Researcher: The target is the R13L4/SHOC-2-like leucine-rich repeat region of a flowering-plant protein, and the binder is a nanobody.

Target sequence: MGCCTSRSSDSPASRVTRWRSTGIVALRDARLKVVPNEVLQVGNSLRTLDLTNNKIVEIPQEIGKIVNMQRLVLAGNLIEIIPADIGYLRNLKILTLDRNRITILPEELGSLSNLQQLTISQNSLLCLPKSVGDLRNMLLLNVSDNKLNAFPESIGGCNSLEELQANASPRPTERLQGSSEHITARQSNLNGPVPANGWIRGI

Starting binder: QVQLQESGGGLVQAGGSLRLSCAASGSLILFWGWGWYRQAPGKQREFVAISYDDPPLNAGSVKGRFTISRDNAKNTVYLQMNSLEPEDTAVYYCNVELGFRSYWGQGTQVTVSA

Predicted starting complex, target first:
């Protein structure tokens, strides 16, 4: 009984060729534990990489060789460490790291001079790197639901920032209140028990 | 299993317009990439356009002449082709990607006469 008559997926080589043509790799909800080698083989034609909702623990250093990447979405994984090589992604505009296990970010993050949106909500961040202030084109920063006690003084260098979310996780009784966590930089709003009631200069 | 049905191809004079449609049927699941490819006689299949998440990402291969759009309620993707040239003559294929799986339609012929 032959099961090979189905219209199954392409060979790996055909997939890489197609991805090079589109510049897009989206492998959401694929139970991935590592970044597949096929993704790295796309090379410098890759502009968007979306690995949302997998089980990835480690981002390979080779990610920094994909220098034309503009959008990197790694939300909903098991990532603990962001390699310093992230700093080579000078064309990156969107970095999405929500719902991971990150505790610190490398200082090389500040080399992402074109970065416009950085979201790292629902992680275990203890601090932001001093280099965060070098992100002069960043419009949106979301670090809500982390373990931050303070922002570095350098945060004032984020001269383009329009929206900052740094809310702590709500306590059970606070979950009964309506939530409007989307704020412009001119209307910063912090919810929860964190006493970080500071406005960010650079609005 | 996902099945794709293209429609809207045909013969058109240079400078004309066509709108291709691709309807998906079968077990419906989230599609991450939904797009169009084409293959002219004697040539390799080439990418035309892709609809991916919001904001959409358009390939530049047919800038200004072709527009992809998506109607999730009808489970359909469209390719609006304007200012057609004889070089656009090809079989146009609808494609969806779900993880590592790739699904293709049977194709619809577009012929652009001078």
């Amino acid at each position: 009984m032959g099961c090979c008559t189905s219209r199954s997926s392409d060979s790996p080589a055909s997939r890489v060729t197609r991805w090079r043509s589109t510049g897009i790799v989206a492998l959401r909800d694929a139970r991935l534990k590592v970044v597949p080698n096929e993704v790295l083989q796309v090379g410098n034609s890759l502009r968007t990489l979306d690995l949302t909702n997998n089980k990835i623990v480690e981002i390979p250093q080779e990610i920094g060789k994909i220098v034309n990447m503009q959008r990197l979405v790694l939300a909903g994984n098991l990532i603990e460490i962001i390699p310093a090589d992230i700093g080579y992604l000078r064309n990156l505009k969107i970095l999405t790291l929500d719902r991971n296990r990150i505790t610190i970010l490398p200082e090389e993050l500040g080399s992402l001079s074109n970065l416009q949106q950085l979201t790292i909500s629902q992680n275990s961040l203890l601090c932001l790197p001093k280099s965060v202030g070098d992100l002069r084109n960043m419009l949106l920063l979301n670090v809500s639901d982390n373990k931050l006690n303070a922002f570095p003084e350098s945060i004032g260098g984020c001269n383009s920032l329009e929206e900052l979310q740094a809310n702590a996780s709500p306590r059970p009784t606070e979950r009964l209140q309506g939530s409007s966590e989307h704020i412009t930089a001119r209307q910063s709003n912090l919810n929860g028990p964190v006493p970080a009631n500071g406005w960010i200069r650079g609005i | 299993q996902v099945q794709l049905q293209e429609s809207g191809g045909g013969l058109v004079q240079a400078g004309g317009s066509l709108r291709l449609s691709c309807a998906a049927s079968g077990s419906l699941i989230l599609f991450w990439g939904w797009g169009w490819y084409r293959q002219a006689p004697g040539k390799q299949r080439e990418f035309v356009a892709i609809s991916y998440d919001d904001p959409p990402l358009n390939a530049g291969s047919v800038k200004g002449r072709f527009t992809i759009s998506r109607d999730n309620a009808k489970n359909t993707v469209y390719l609006q082709m304007n200012s057609l040239e004889p070089e656009d003559t090809a079989v146009y294929y609808c494609n969806v990607e779900l993880g590592f799986r790739s699904y293709w339609g049977q194709g619809t012929q577009v012929t652009v006469s001078a």

Where is the site?

Modeller: It spans the target's N-terminal loop, an arginine-bearing helix and neighbouring strands. Numbering runs sequentially along each chain, without an antibody scheme. All structures and binding changes here are computed, and none is confirmed by measurement.

Researcher: Take P to I at position 55 in CDR2, where proline makes no lasting contact. Does this mutant retain less predicted affinity than the starting binder?

Modeller: No, it holds more, and becomes the parent sequence. I55 only grazes target R71, while binder E97 and F100 lose hydrogen bonds to target W19 and R15. The contacts don't explain the gain.

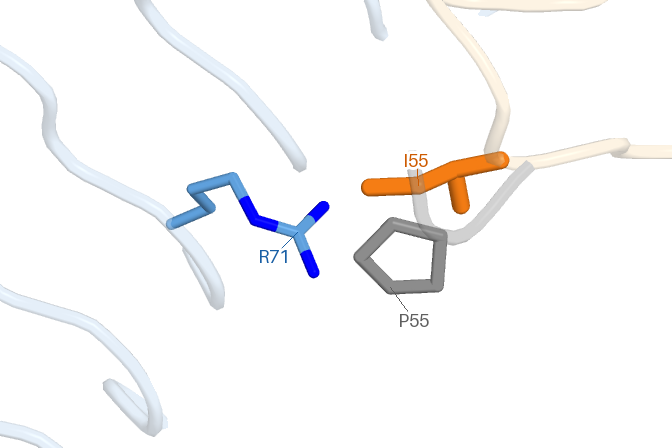
P to I at position 55 beside target R71, with the old side chain gray, the new one orange and target residues blue. Here and below, any dashes link polar atoms that lie close in one sampled model; only those that persist from model to model count as bonds in the text.

Researcher: Now Y to K at position 52 in CDR2, with S to R at position 102 in CDR3. Y52 rests on target I24, A26, T48 and D50, hydrogen-bonding to R28 and D50. S102 brushes target R7, S8, S9 and R18. Does this mutant lose affinity?

Modeller: Yes, much of the predicted affinity is lost, and no reliable pose emerges. Losing the ring or adding positive charge near target arginines could be responsible, but the edits can't be separated.

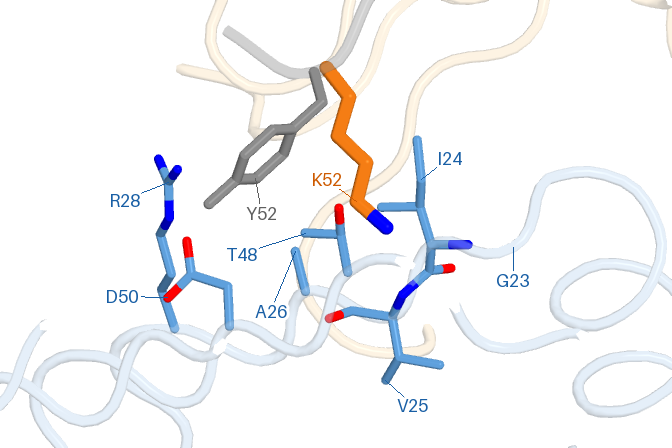
Y to K at position 52, overlaid on the earlier pose, near target I24, R28, T48 and D50.

Researcher: In CDR3, F100 lies against target R15, W19, L27 and L32. For F to L at position 100, which way does binding move?

Modeller: Downward: predicted binding deteriorates. Leucine keeps R15 and L27 but loses W19 and L32, although binder L57 now meets target I24. Leucine probably fills this largely hydrophobic patch less well.

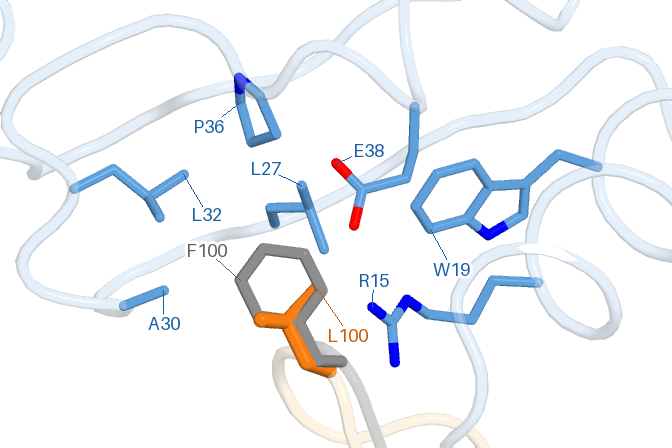
F to L at position 100 among target R15, W19, L27 and L32.

Researcher: With those same tyrosine and phenylalanine contacts in place, how is binding affected by Y to M at position 52 plus F to Y at position 100?

Modeller: Very negatively, in the prediction. M52 keeps only target I24, without the hydrogen bonds, and Y100 loses target W19. Binder L57 again gains I24. Methionine's lack of a ring and hydroxyl may matter, but neither edit is isolated.

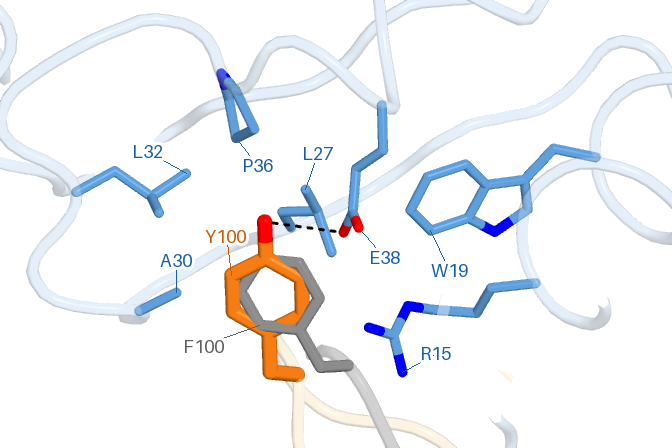
F to Y at position 100 among target R15, W19, L27 and L32.

Researcher: Consider L to V at position 57 in CDR2 and R to T at position 101 in CDR3. The leucine skims target T22 and I24, the arginine target S8 and S9. Claim: this mutant binds better than the parent sequence. Agree or disagree?

Modeller: Agree, it is predicted to bind better, and both edits carry forward. V57 settles on target I24, T101 on target S8, and binder L4 gains a backbone hydrogen bond to target T5. Shorter side chains or less positive charge may allow a closer fit, though neither edit can be credited alone.

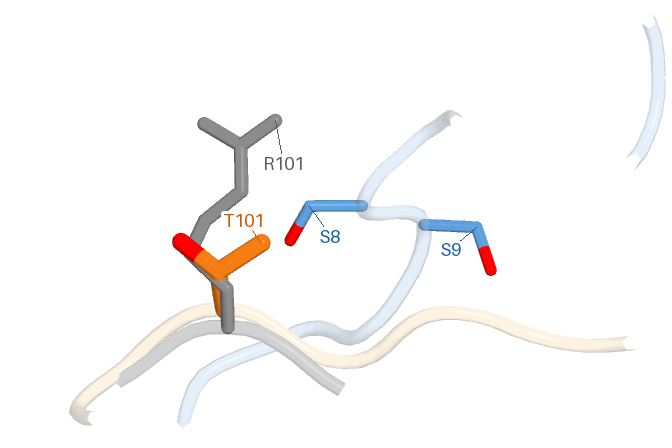
R to T at position 101 beside target S8 and S9.

Researcher: In this parent sequence, F100 still touches target R15, W19, L27 and L32. Is binding diminished by F to L at position 100?

Modeller: Yes, modelled binding is diminished. Leucine keeps W19 here but still misses L32, and binder L4 loses its bond to target T5. The ring's reach seems useful.

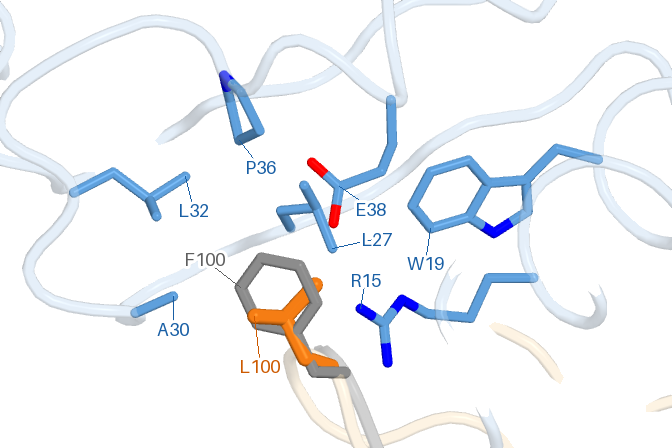
F to L at position 100 near target R15, W19, L27 and L32.

Researcher: In CDR1, W32 leans on target A26 and R28. Does W to L at position 32 leave less affinity than the parent sequence has?

Modeller: Yes, far less is predicted. Leucine touches the same residues, so the partners alone don't explain it. Tryptophan's broad, flat ring may cover them better.

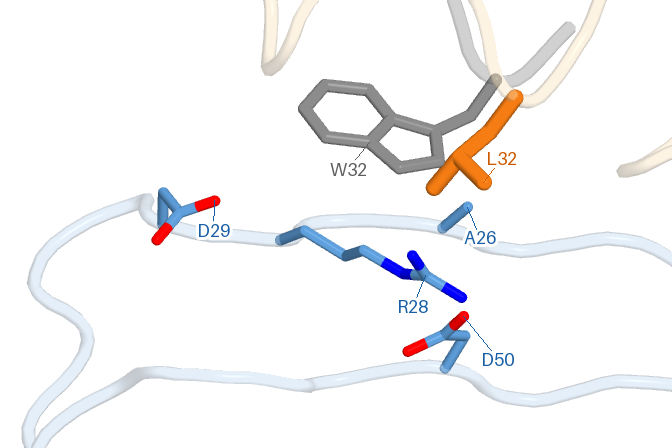
W to L at position 32 near target A26, R28, D29 and D50.

Researcher: Take F to Q at position 100, replacing the ring that sits on target R15, W19, L27 and L32. Does this mutant lose affinity?

Modeller: Yes, computed affinity is lost. Glutamine keeps only R15, and binder V57 leaves target I24. A polar amide presumably suits this greasy patch poorly.

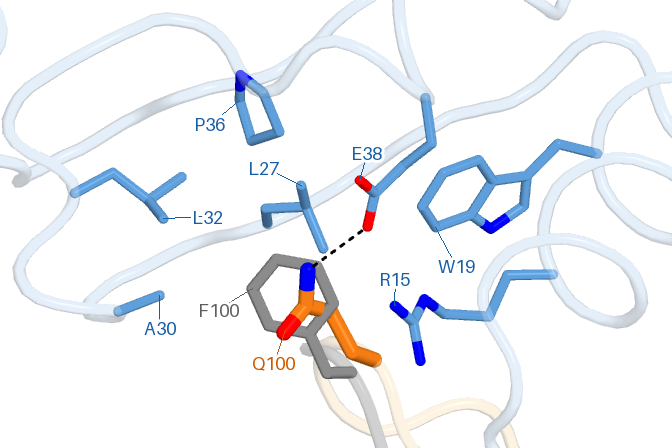
F to Q at position 100 among target R15, W19, L27 and L32.

Researcher: For W to K at position 32, where the ring covers target A26 and R28, what is the direction of any change?

Modeller: Downward: predicted binding deteriorates. Lysine loses A26 and lies against the similarly charged R28. Binder Y52 picks up A26, while V57 loses target I24. The missing ring is the likely cost shared with leucine, but the contacts don't explain why lysine suffers less.

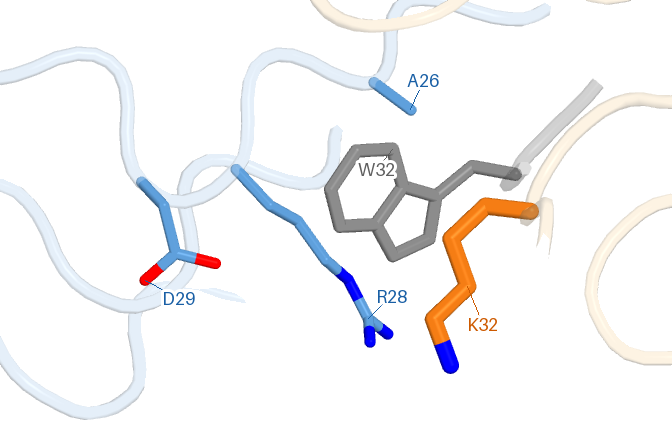
W to K at position 32 near target A26, R28 and D29.

Researcher: In CDR3, Y103 lightly touches target T5, S6 and R7. How is binding affected by Y to F at position 103?

Modeller: It isn't, really, in the prediction, so the parent sequence stays. F103 grazes only S6, and binder L4 loses its bond to T5. The hydroxyl appears to contribute little.

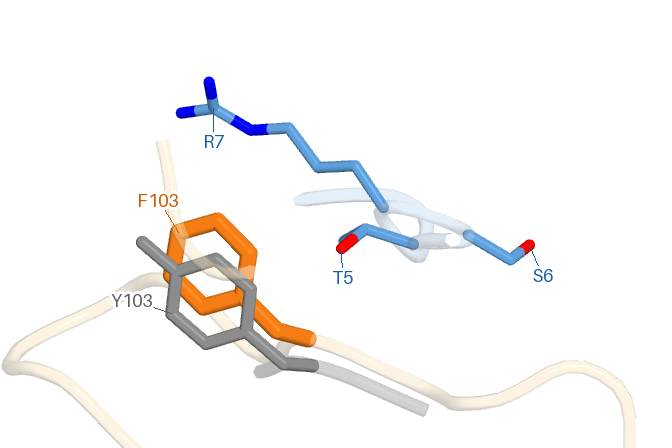
Y to F at position 103 beside target T5, S6 and R7.

Researcher: Binder S102 brushes target R7 through D10, and R18. Claim: S to D at position 102 makes a better binder. Agree or disagree?

Modeller: Disagree; it is predicted to bind worse. D102 gains a salt bridge with target R18 and a backbone hydrogen bond with S8, and binder Y103 meets target R7. However, the new carboxylate lies near target D10, and repulsion may outweigh those gains.

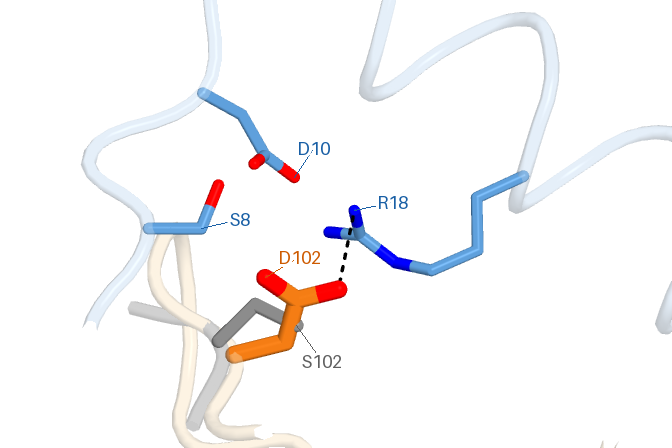
S to D at position 102 near target S8, D10 and R18.

Researcher: Binder Y52 now rests on target I24, T48 and D50, hydrogen-bonding to R28 and D50. Is binding diminished by Y to E at position 52?

Modeller: Yes, predicted binding is greatly diminished, with no dependable pose. Glutamate might repel D50, but the lysine and methionine mutants, each carrying another edit, also fare badly. Losing tyrosine's ring and hydroxyl is the simpler inference.

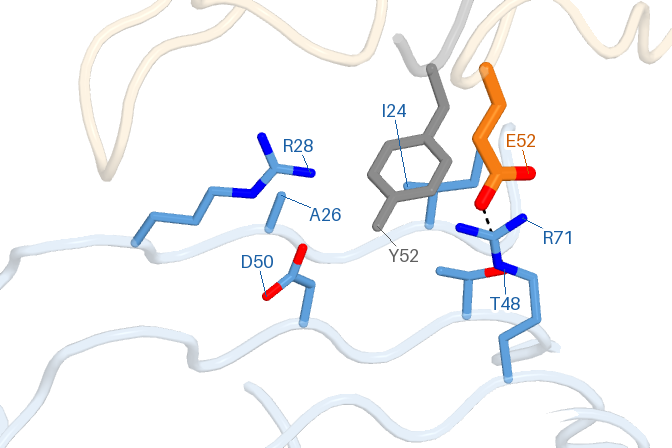
Y to E at position 52 near target I24, R28, T48 and D50.

Researcher: Take S to P at position 102, where serine skirts the target's N-terminal loop and R18. Does this mutant retain less affinity than the parent sequence?

Modeller: Yes, far less is expected, and its placement is uncertain. Proline restricts the backbone and lacks an amide hydrogen, so it may distort CDR3 alongside that loop.

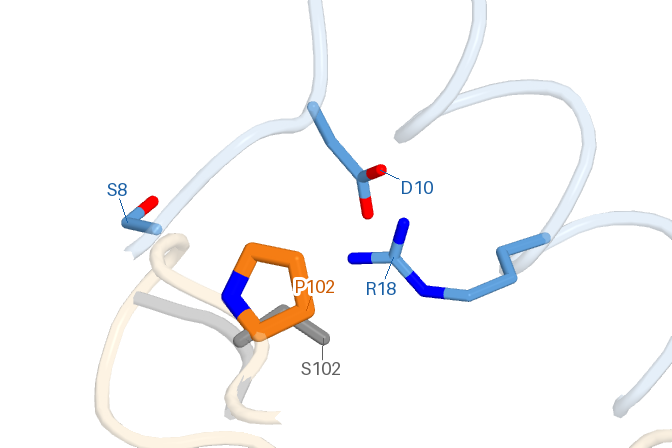
S to P at position 102, overlaid on the earlier pose, near target S8, D10 and R18.

Researcher: In CDR3, E97 lies against target R18 and forms a salt bridge with it. Does E to G at position 97 cost affinity?

Modeller: Yes, the predicted loss is large. Glycine makes no lasting contact, and the binder adopts a different pose. The charge pair probably anchors its orientation, though glycine may also loosen the loop.

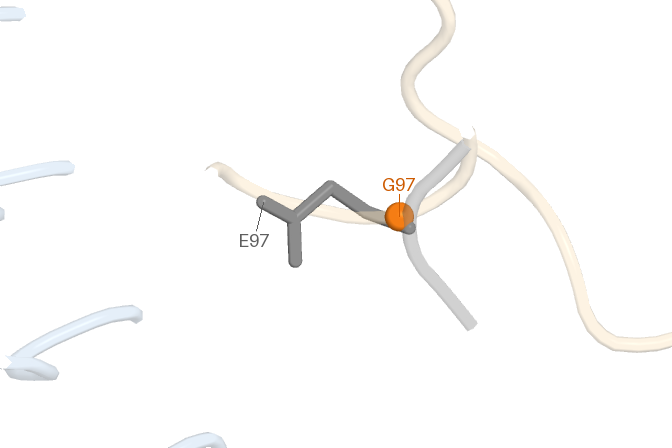
E to G at position 97, with the old binder overlaid on the new pose and no target residue near enough to draw.

Researcher: In CDR2, D53 forms a salt bridge with target R28. For D to L at position 53, which way does binding move?

Modeller: Upward: predicted binding improves, and the edit joins the parent sequence. L53 merely grazes R28, while binder Y103 gains contact with target R7. Perhaps the bridge doesn't repay the cost of stripping water from aspartate, but the contacts leave the cause unclear.

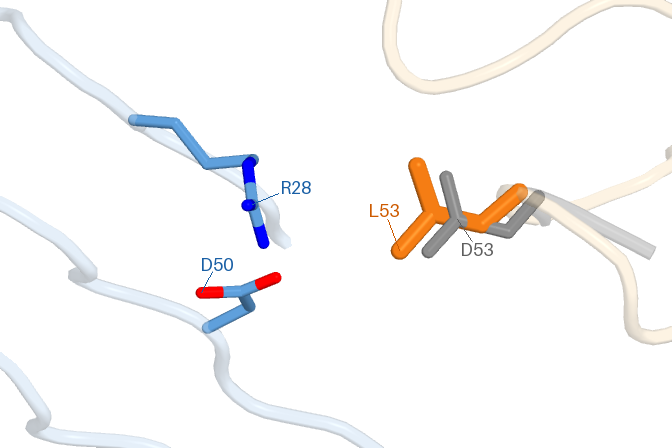
D to L at position 53 near target R28 and D50.

Researcher: Binder F100 now touches target R15, L27 and L32. How is binding affected by F to L at position 100 here?

Modeller: Negatively, by a large predicted margin. Leucine touches R15, W19 and L27 but again misses L32. Binder W32 loses target I24 and its hydrogen bond to A26's backbone, and binder L4 loses its bond to T5, although binder Y52 gains A26. The smaller side chain may unsettle the wider interface.

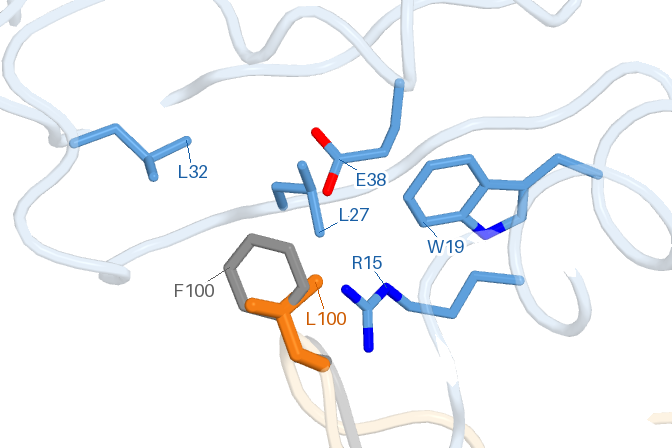
F to L at position 100 beside target R15, W19, L27 and L32.

Researcher: Which design is best overall?

Modeller: The one with D to L at position 53, P to I at position 55, L to V at position 57 and R to T at position 101. It is predicted to bind far better than the start, with a confidently modelled interface.

Final sequence: QVQLQESGGGLVQAGGSLRLSCAASGSLILFWGWGWYRQAPGKQREFVAISYLDIPVNAGSVKGRFTISRDNAKNTVYLQMNSLEPEDTAVYYCNVELGFTSYWGQGTQVTVSA

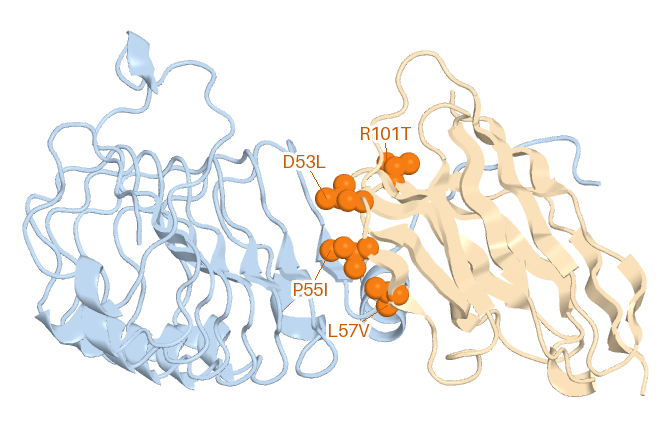
The final complex, with the target pale blue, the binder pale orange and side chains differing from the start as orange spheres.

Researcher: What does this target want from a binder?

Modeller: The predictions favor aromatic anchors: W32 over target I24 and A26, Y52 across target I24, T48 and D50, and F100 against target R15, L27 and L32. They also favor acidic E97 paired with target R18, and small, neutral S102 bonding through its backbone to target S8. In the framework, Y37 meets target R18, F47 meets target S21 and T22, and L4, W104 and Q106 line the target's N-terminal loop, though no edit tests these.

Around that core, the predictions favor aliphatic residues at binder positions 53 and 55, and valine at 57 together with threonine at 101. Position 103 accepts tyrosine or phenylalanine. They argue against replacing the aromatic anchors, removing E97's side chain, or putting aspartate or proline at 102, even where a new salt bridge is on offer.